# Designing a minibinder against ribosomal protein bS6

The site on bacterial small ribosomal subunit protein bS6 poses a mixed chemical problem: its strands and loops place greasy side chains among charged ones. A binder has to cover the former without stranding the latter away from water. All structures and effects described here were computed, and none rests on a binding measurement.

Target sequence: MRNYEIMFIVRPTLGEDEVKKVVKDFSDIITKNGGKVTKEENMGQRELAYEIKDFKSGYYFVFEVEAKDNKAIKEFDRLALINNDIVRHLITKVEE

Starting binder, 87 residues: MRLKDLLKKGTILIIAESEEDFKELEEKMKEPPFSYRFEAKTADELVEKTKEYLELAEKEGKKYDLHVLVQKNKDSFTGFVVFAKKR

This is the structural model for those sequences.
Amino acid sequence: MRNYEIMFIVRPTLGEDEVKKVVKDFSDIITKNGGKVTKEENMGQRELAYEIKDFKSGYYFVFEVEAKDNKAIKEFDRLALINNDIVRHLITKVEE
Amino acid sequence: MRLKDLLKKGTILIIAESEEDFKELEEKMKEPPFSYRFEAKTADELVEKTKEYLELAEKEGKKYDLHVLVQKNKDSFTGFVVFAKKR
Repeated sequence: MRNYEIMFIVRPTLGEDEVKKVVKDFSDIITKNGGKVTKEENMGQRELAYEIKDFKSGYYFVFEVEAKDNKAIKEFDRLALINNDIVRHLITKVEE
Repeated sequence: MRLKDLLKKGTILIIAESEEDFKELEEKMKEPPFSYRFEAKTADELVEKTKEYLELAEKEGKKYDLHVLVQKNKDSFTGFVVFAKKR
């Protein structure tokens, strides 16, 4: 069993309901591809140290993910790269 | 400690999407008085090295915020930290 931490940043211009949908959609990507989101954390709206894609802030979220392989995180990575509402993301493997 | 714990401590964390993006952001970030580049082979090493810089910033009595730029490479991470004066 492998453990991952996924941090992603959502556009600050989205309304609350739109942000919730983005988060749910990406949670569903994990579960549809053999992963389990064991914890979801809303880290709040935070300043980006420098303007990125005309944004000076973003909504930070963290998923803790448990999976047997890397299928779910590969699909998350692929879809996050092409989604206009995801400013940036980082997937790390938790070594314990 | 995980990356999310750094955010909880008030670290400003930025993720570069490419090597080009990293270089551009690094150049913009150099304006603060102190900056350091480092490499890490694993996520655990990345967090541990960032924690060491955070401890240094805290030791300076809240004079500085820690700004961290991270790039995930195929088999490693590159980090760039800046001690930014609080405003």

Each mutant was made from the running best and compared with it.

## 1. L3R

Leu3, in the binder's first helix, made a backbone hydrogen bond to target Glu5. With arginine there, predicted affinity decreased sharply. No reliable bound arrangement emerged, perhaps because a charge was poorly tolerated near target Met7 and Leu90.

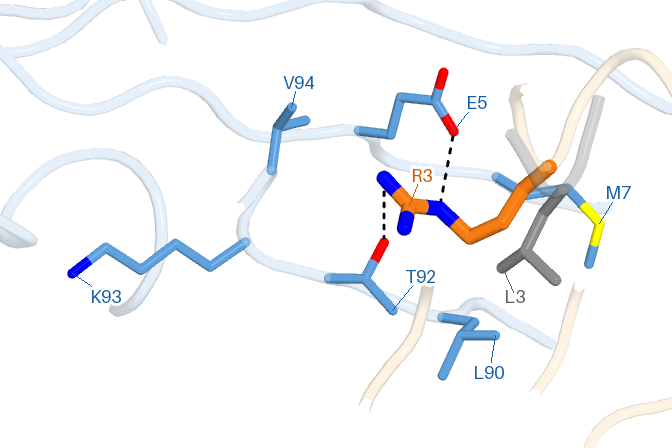
L3R near target Glu5, Met7 and Leu90, with the old side chain gray, the new one orange and target residues blue. Dashes in these pictures mark polar contacts in a single prediction; the text follows the consensus of the predictions, so the two can differ.

## 2. L7K and E17D

Binder Leu7 lay against target Met7, Met43, Arg46 and Tyr60, while loop residue Glu17 formed a salt bridge with target Arg88. The mutant was a far poorer predicted binder, with no dependable placement. Putting lysine into a largely hydrophobic patch was a plausible cause, though this pair alone could not establish that.

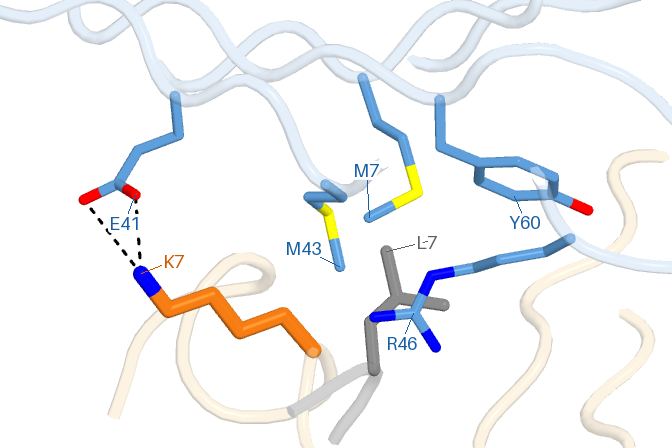
L7K with target Met7, Met43, Arg46 and Tyr60.

## 3. L13I

In the binder's first strand, Leu13 touched target Met7 and hydrogen-bonded through the backbone to Tyr60. Predicted binding was stronger, and L13I was carried forward. Isoleucine kept both interactions; binder Ile15 also reached Met7, while Ile14 lost target Ala49. A β-branched hydrophobic residue probably suited this strand.

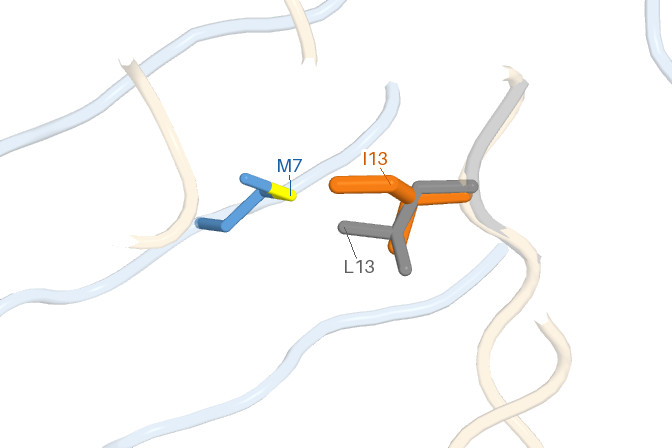
L13I beside target Met7.

## 4. H67K

His67, in the binder's third strand, only grazed target Ala49. The change was expected to hurt. Lysine made equally little contact, but binder Ile14 and Met29 shifted from target Tyr50 toward Ala49, so the cost may have been indirect.

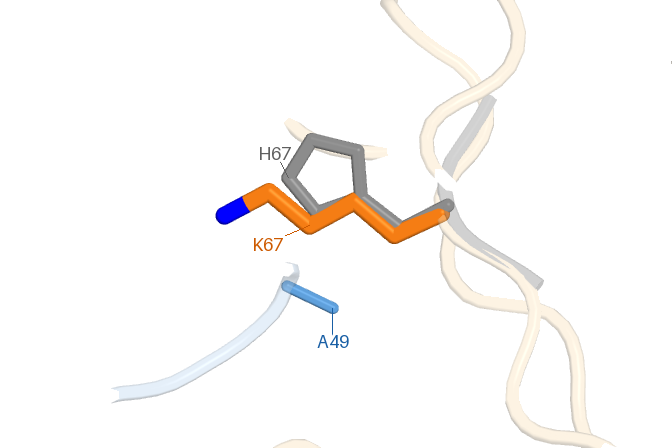
H67K beside target Ala49.

## 5. L3F and I14L

Binder Leu3 now only brushed target Glu5, Met7, Leu90 and Thr92, and Ile14 rested on target Tyr50. Predicted affinity increased, and both changes entered the running best. Phe3 settled against Leu90 and Thr92 with a backbone hydrogen bond to Glu5, while Leu14 met target Ala49 and Ile52. Fuller hydrophobic coverage was a likely reason, but neither change could be credited alone.

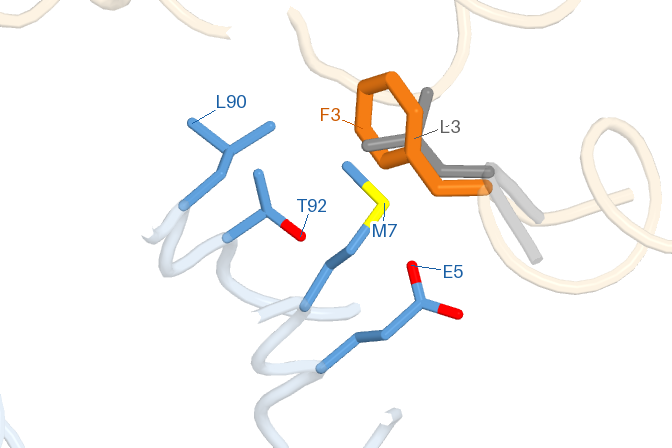
L3F with target Glu5, Met7, Leu90 and Thr92.

## 6. A43G

Ala43, in the binder's third helix, sat against target Thr92. Glycine gave weaker predicted binding. The contact faded, and new ones elsewhere did not compensate. Removing the methyl group probably cost both packing and helix stability.

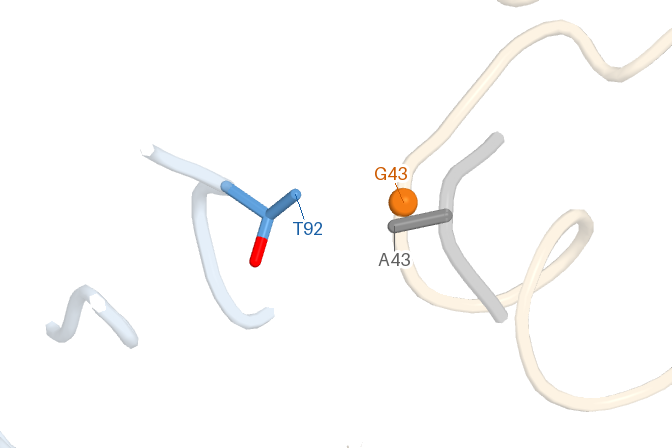
A43G beside target Thr92.

## 7. I12W and I13N

Binder Ile12 contacted target Leu48 and Ala49, and Ile13 held target Met7 and Tyr60. This was a much poorer predicted binder, and its position on the target was uncertain. Tryptophan's bulk, asparagine's polarity or both may have disrupted the strand.

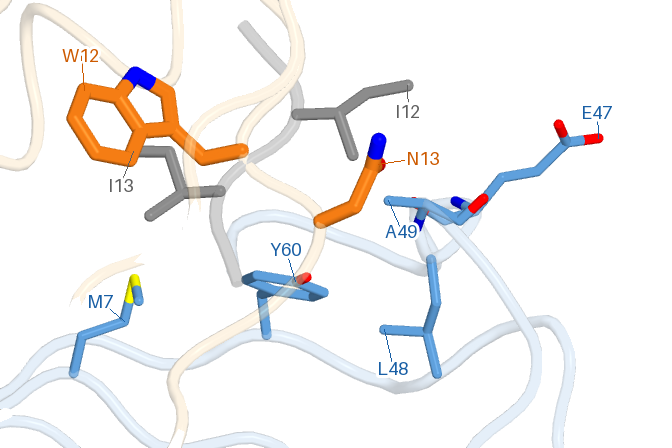
I12W and I13N with target Met7, Leu48, Ala49 and Tyr60.

## 8. I13T

Binder Ile13, the partner of target Met7 and Tyr60, was changed alone. Predicted affinity decreased greatly, and no convincing complex formed. Threonine is also β-branched but is smaller and polar, suggesting that this position needed hydrophobic bulk.

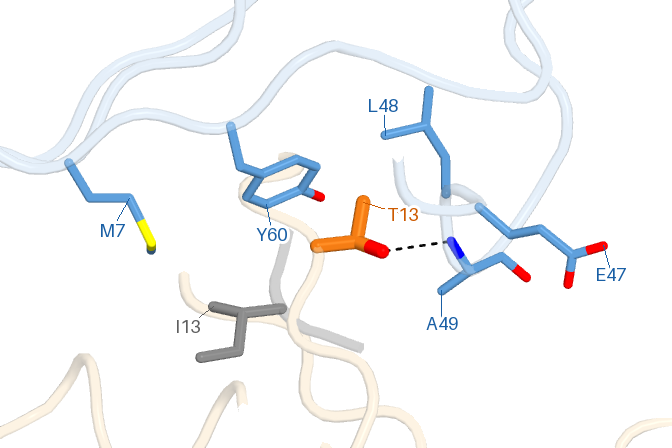
I13T near target Met7 and Tyr60.

## 9. E17N and M29Y

Binder Glu17 paired with target Arg88, and Met29, in the second helix, touched target Ala49. Predicted binding was much weaker. Asn17 stayed against Arg88 without the salt bridge, and Tyr29 met target Tyr50 instead of Ala49. The lost charge or the larger ring could have been responsible.

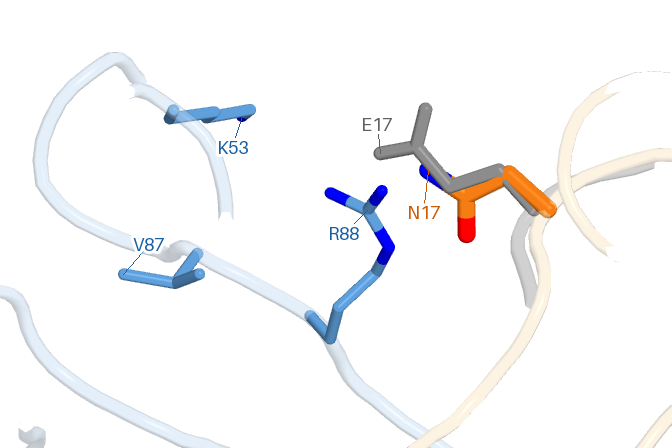
E17N with target Lys53, Val87 and Arg88.

## 10. G10A and D44K

Binder loop residue Gly10 skimmed target Arg46, and Asp44, in the third helix, lay near the like-charged target Glu96. Together the changes were expected to hurt considerably. Ala10 remained marginal, Lys44 formed no salt bridge, and binder Phe3 lost target Glu5 and Thr92. Any relief of repulsion was apparently outweighed, possibly by strain in the loop.

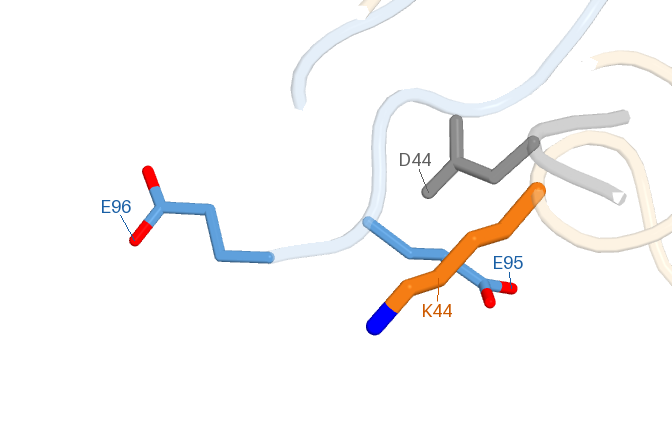
D44K with target Glu95 and Glu96.

## 11. F3Y and M29E

Binder Phe3 engaged target Glu5, Leu90 and Thr92, while Met29 touched target Ala49. Predicted affinity decreased steeply, leaving no trustworthy binding geometry. Each change put a polar group at a hydrophobic contact, and either might have been costly.

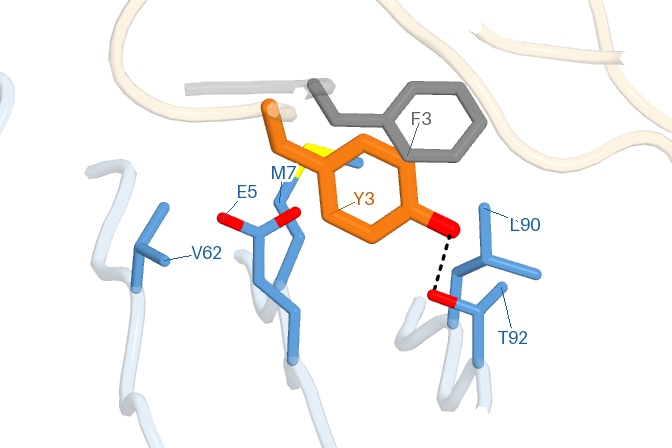
F3Y with target Glu5, Met7, Leu90 and Thr92.

## 12. R2N

Arg2, near the binder's N-terminus, lay along target Glu5 and Val94. The mutant was a poorer predicted binder. Asn2 hydrogen-bonded to Glu5 but no longer reached Val94, and binder Lys8 lost its salt bridge to target Glu41. A long, positive side chain seemed to suit this acidic region better.

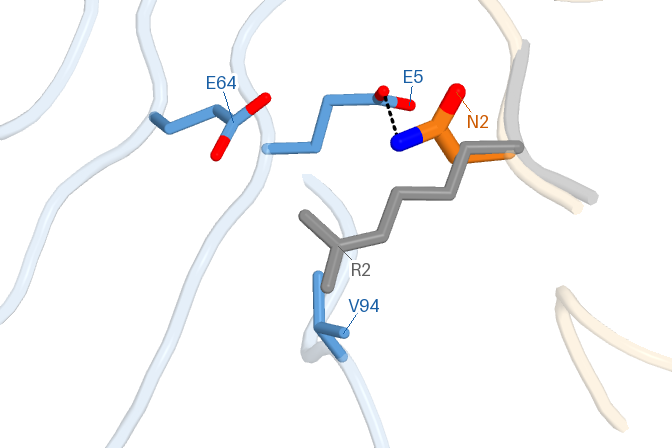
R2N with target Glu5, Glu64 and Val94.

## 13. I12A

Binder Ile12 covered target Leu48 and Ala49. Predicted binding was essentially unchanged, and the running best stayed as it was. Ala12 kept only Ala49, while binder His67 gained a hydrogen bond to that residue's backbone. Bulk here appeared dispensable.

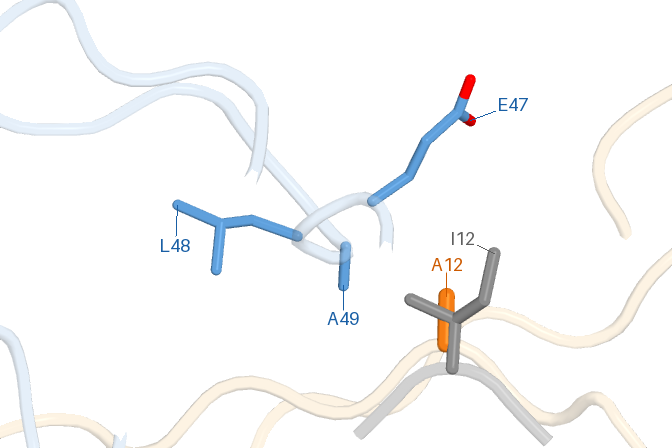
I12A with target Glu47, Leu48 and Ala49.

## 14. E17D

Binder Glu17, salt-bridged to target Arg88, was shortened on its own. Predicted affinity held about level, and the change was not kept. Aspartate preserved the bridge, so length seemed to matter little. This pointed to L7K as the problem in mutant 2, although the background had since changed.

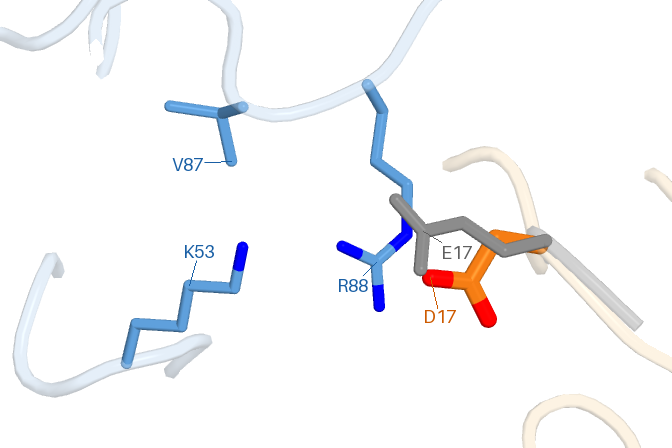
E17D with target Lys53, Val87 and Arg88.

## 15. A16K

Ala16, in a binder loop, had only slight contact with target Arg88. Lysine made a far poorer predicted binder. It found no stable partner, while binder Leu14 and Asp21 picked up target Tyr50. A positive charge near Arg88 may have unsettled the loop.

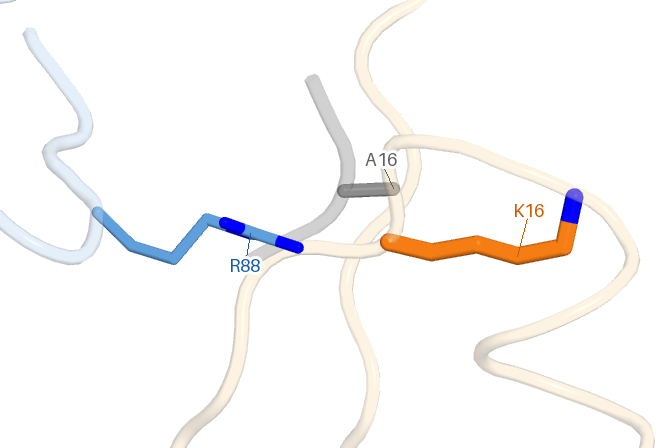
A16K near target Arg88.

## 16. I15M and H67F

Binder Ile15 nestled against target Met7, Arg88, His89 and Leu90, with a backbone hydrogen bond to Arg88; His67 touched target Ala49. Predicted binding was far weaker. Yet Met15 kept these contacts and added target Ile9, and Phe67 still met Ala49. The contacts did not explain the loss.

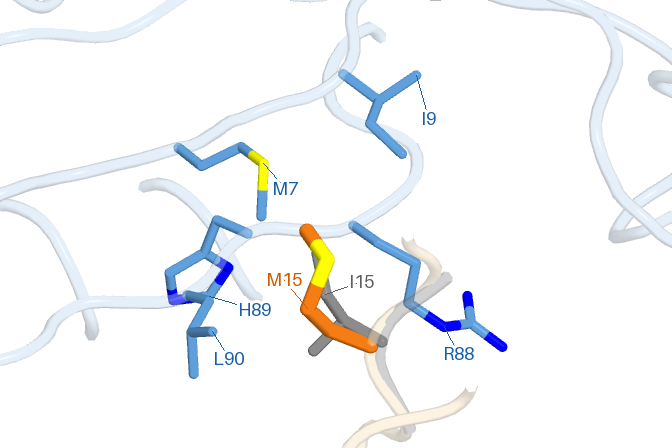
I15M with target Met7, Ile9, Arg88, His89 and Leu90.

## 17. T11V

Thr11, just before the binder's first strand, grazed target Arg46. The change was expected to help and was carried forward. Val11 had no lasting target contact, but binder Leu25 gained target Ile52. The benefit may have come through the binder's own packing.

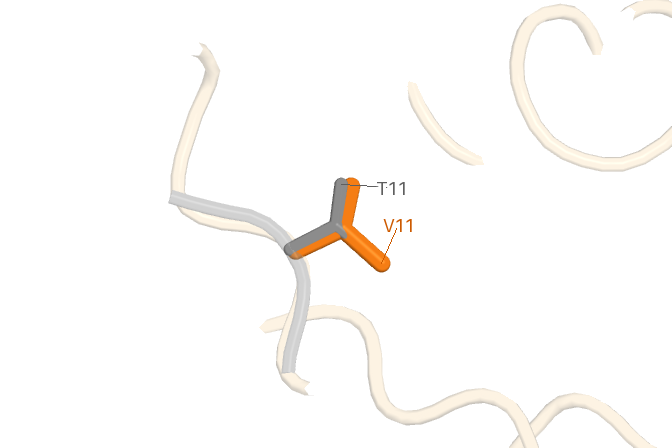
T11V, with no target residue close enough to be drawn.

## 18. Q71L

Gln71, in the binder's third strand, made no persistent contact with the target. Predicted affinity decreased substantially. Leucine made none either, but binder Ile12 lost target Leu48 and Ala49, and Leu14 moved from Ala49 to Leu48. This suggested an indirect shift of the first strand.

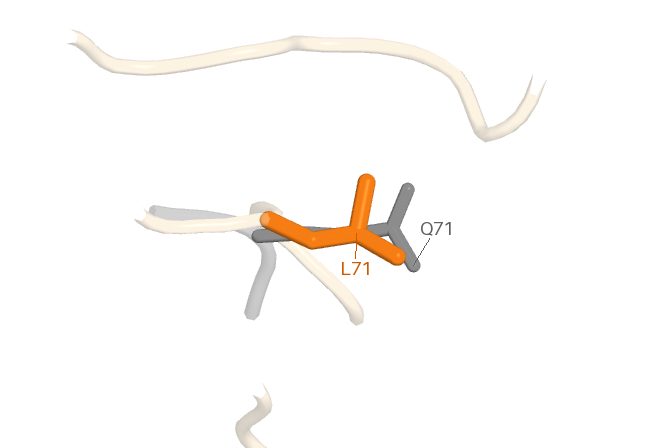
Q71L, with no target residue near enough to appear.

## The final design and what bS6 wants

The best design overall was mutant 17, carrying L3F, T11V, L13I and I14L. It was a far better predicted binder than the start, with a confidently modelled interface.

Final sequence: MRFKDLLKKGVIILIAESEEDFKELEEKMKEPPFSYRFEAKTADELVEKTKEYLELAEKEGKKYDLHVLVQKNKDSFTGFVVFAKKR

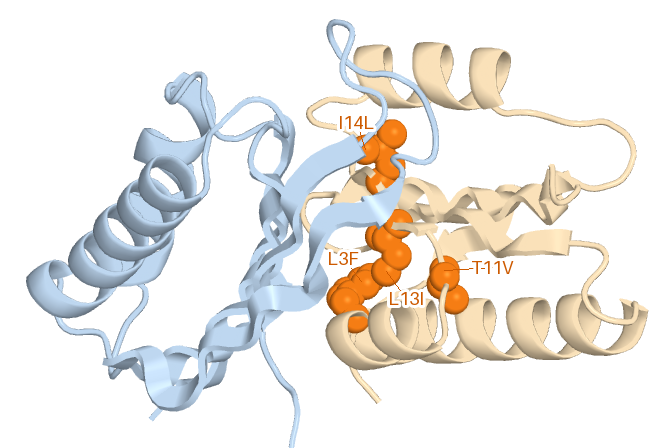
The final complex, with the target pale blue, the binder pale orange and side chains that differ from the start as orange spheres.

The predictions favored a hydrophobic centre, with binder Phe3, Leu7, Ile13 and Ile15 around target Met7 and backbone hydrogen bonds to target Glu5, Arg46, Tyr60 and Arg88. Isoleucine was the best residue tried at position 13. Binder Leu14, Leu25 and Met29 covered the target loop at Ala49, Tyr50 and Ile52, where binder position 12 could be small. Alanine was preferred to glycine at binder position 43, and valine to threonine at 11.

Around this centre, the models favored complementary charges: binder Arg2, Lys4 and Lys8 near target Glu5, Glu41 and Glu64, and either acidic residue at binder position 17 facing Arg88.

They argued against arginine at binder position 3, polar residues at 13, lysine at 16, 67 and probably 7, and leucine at 71, even though that position lay off the interface.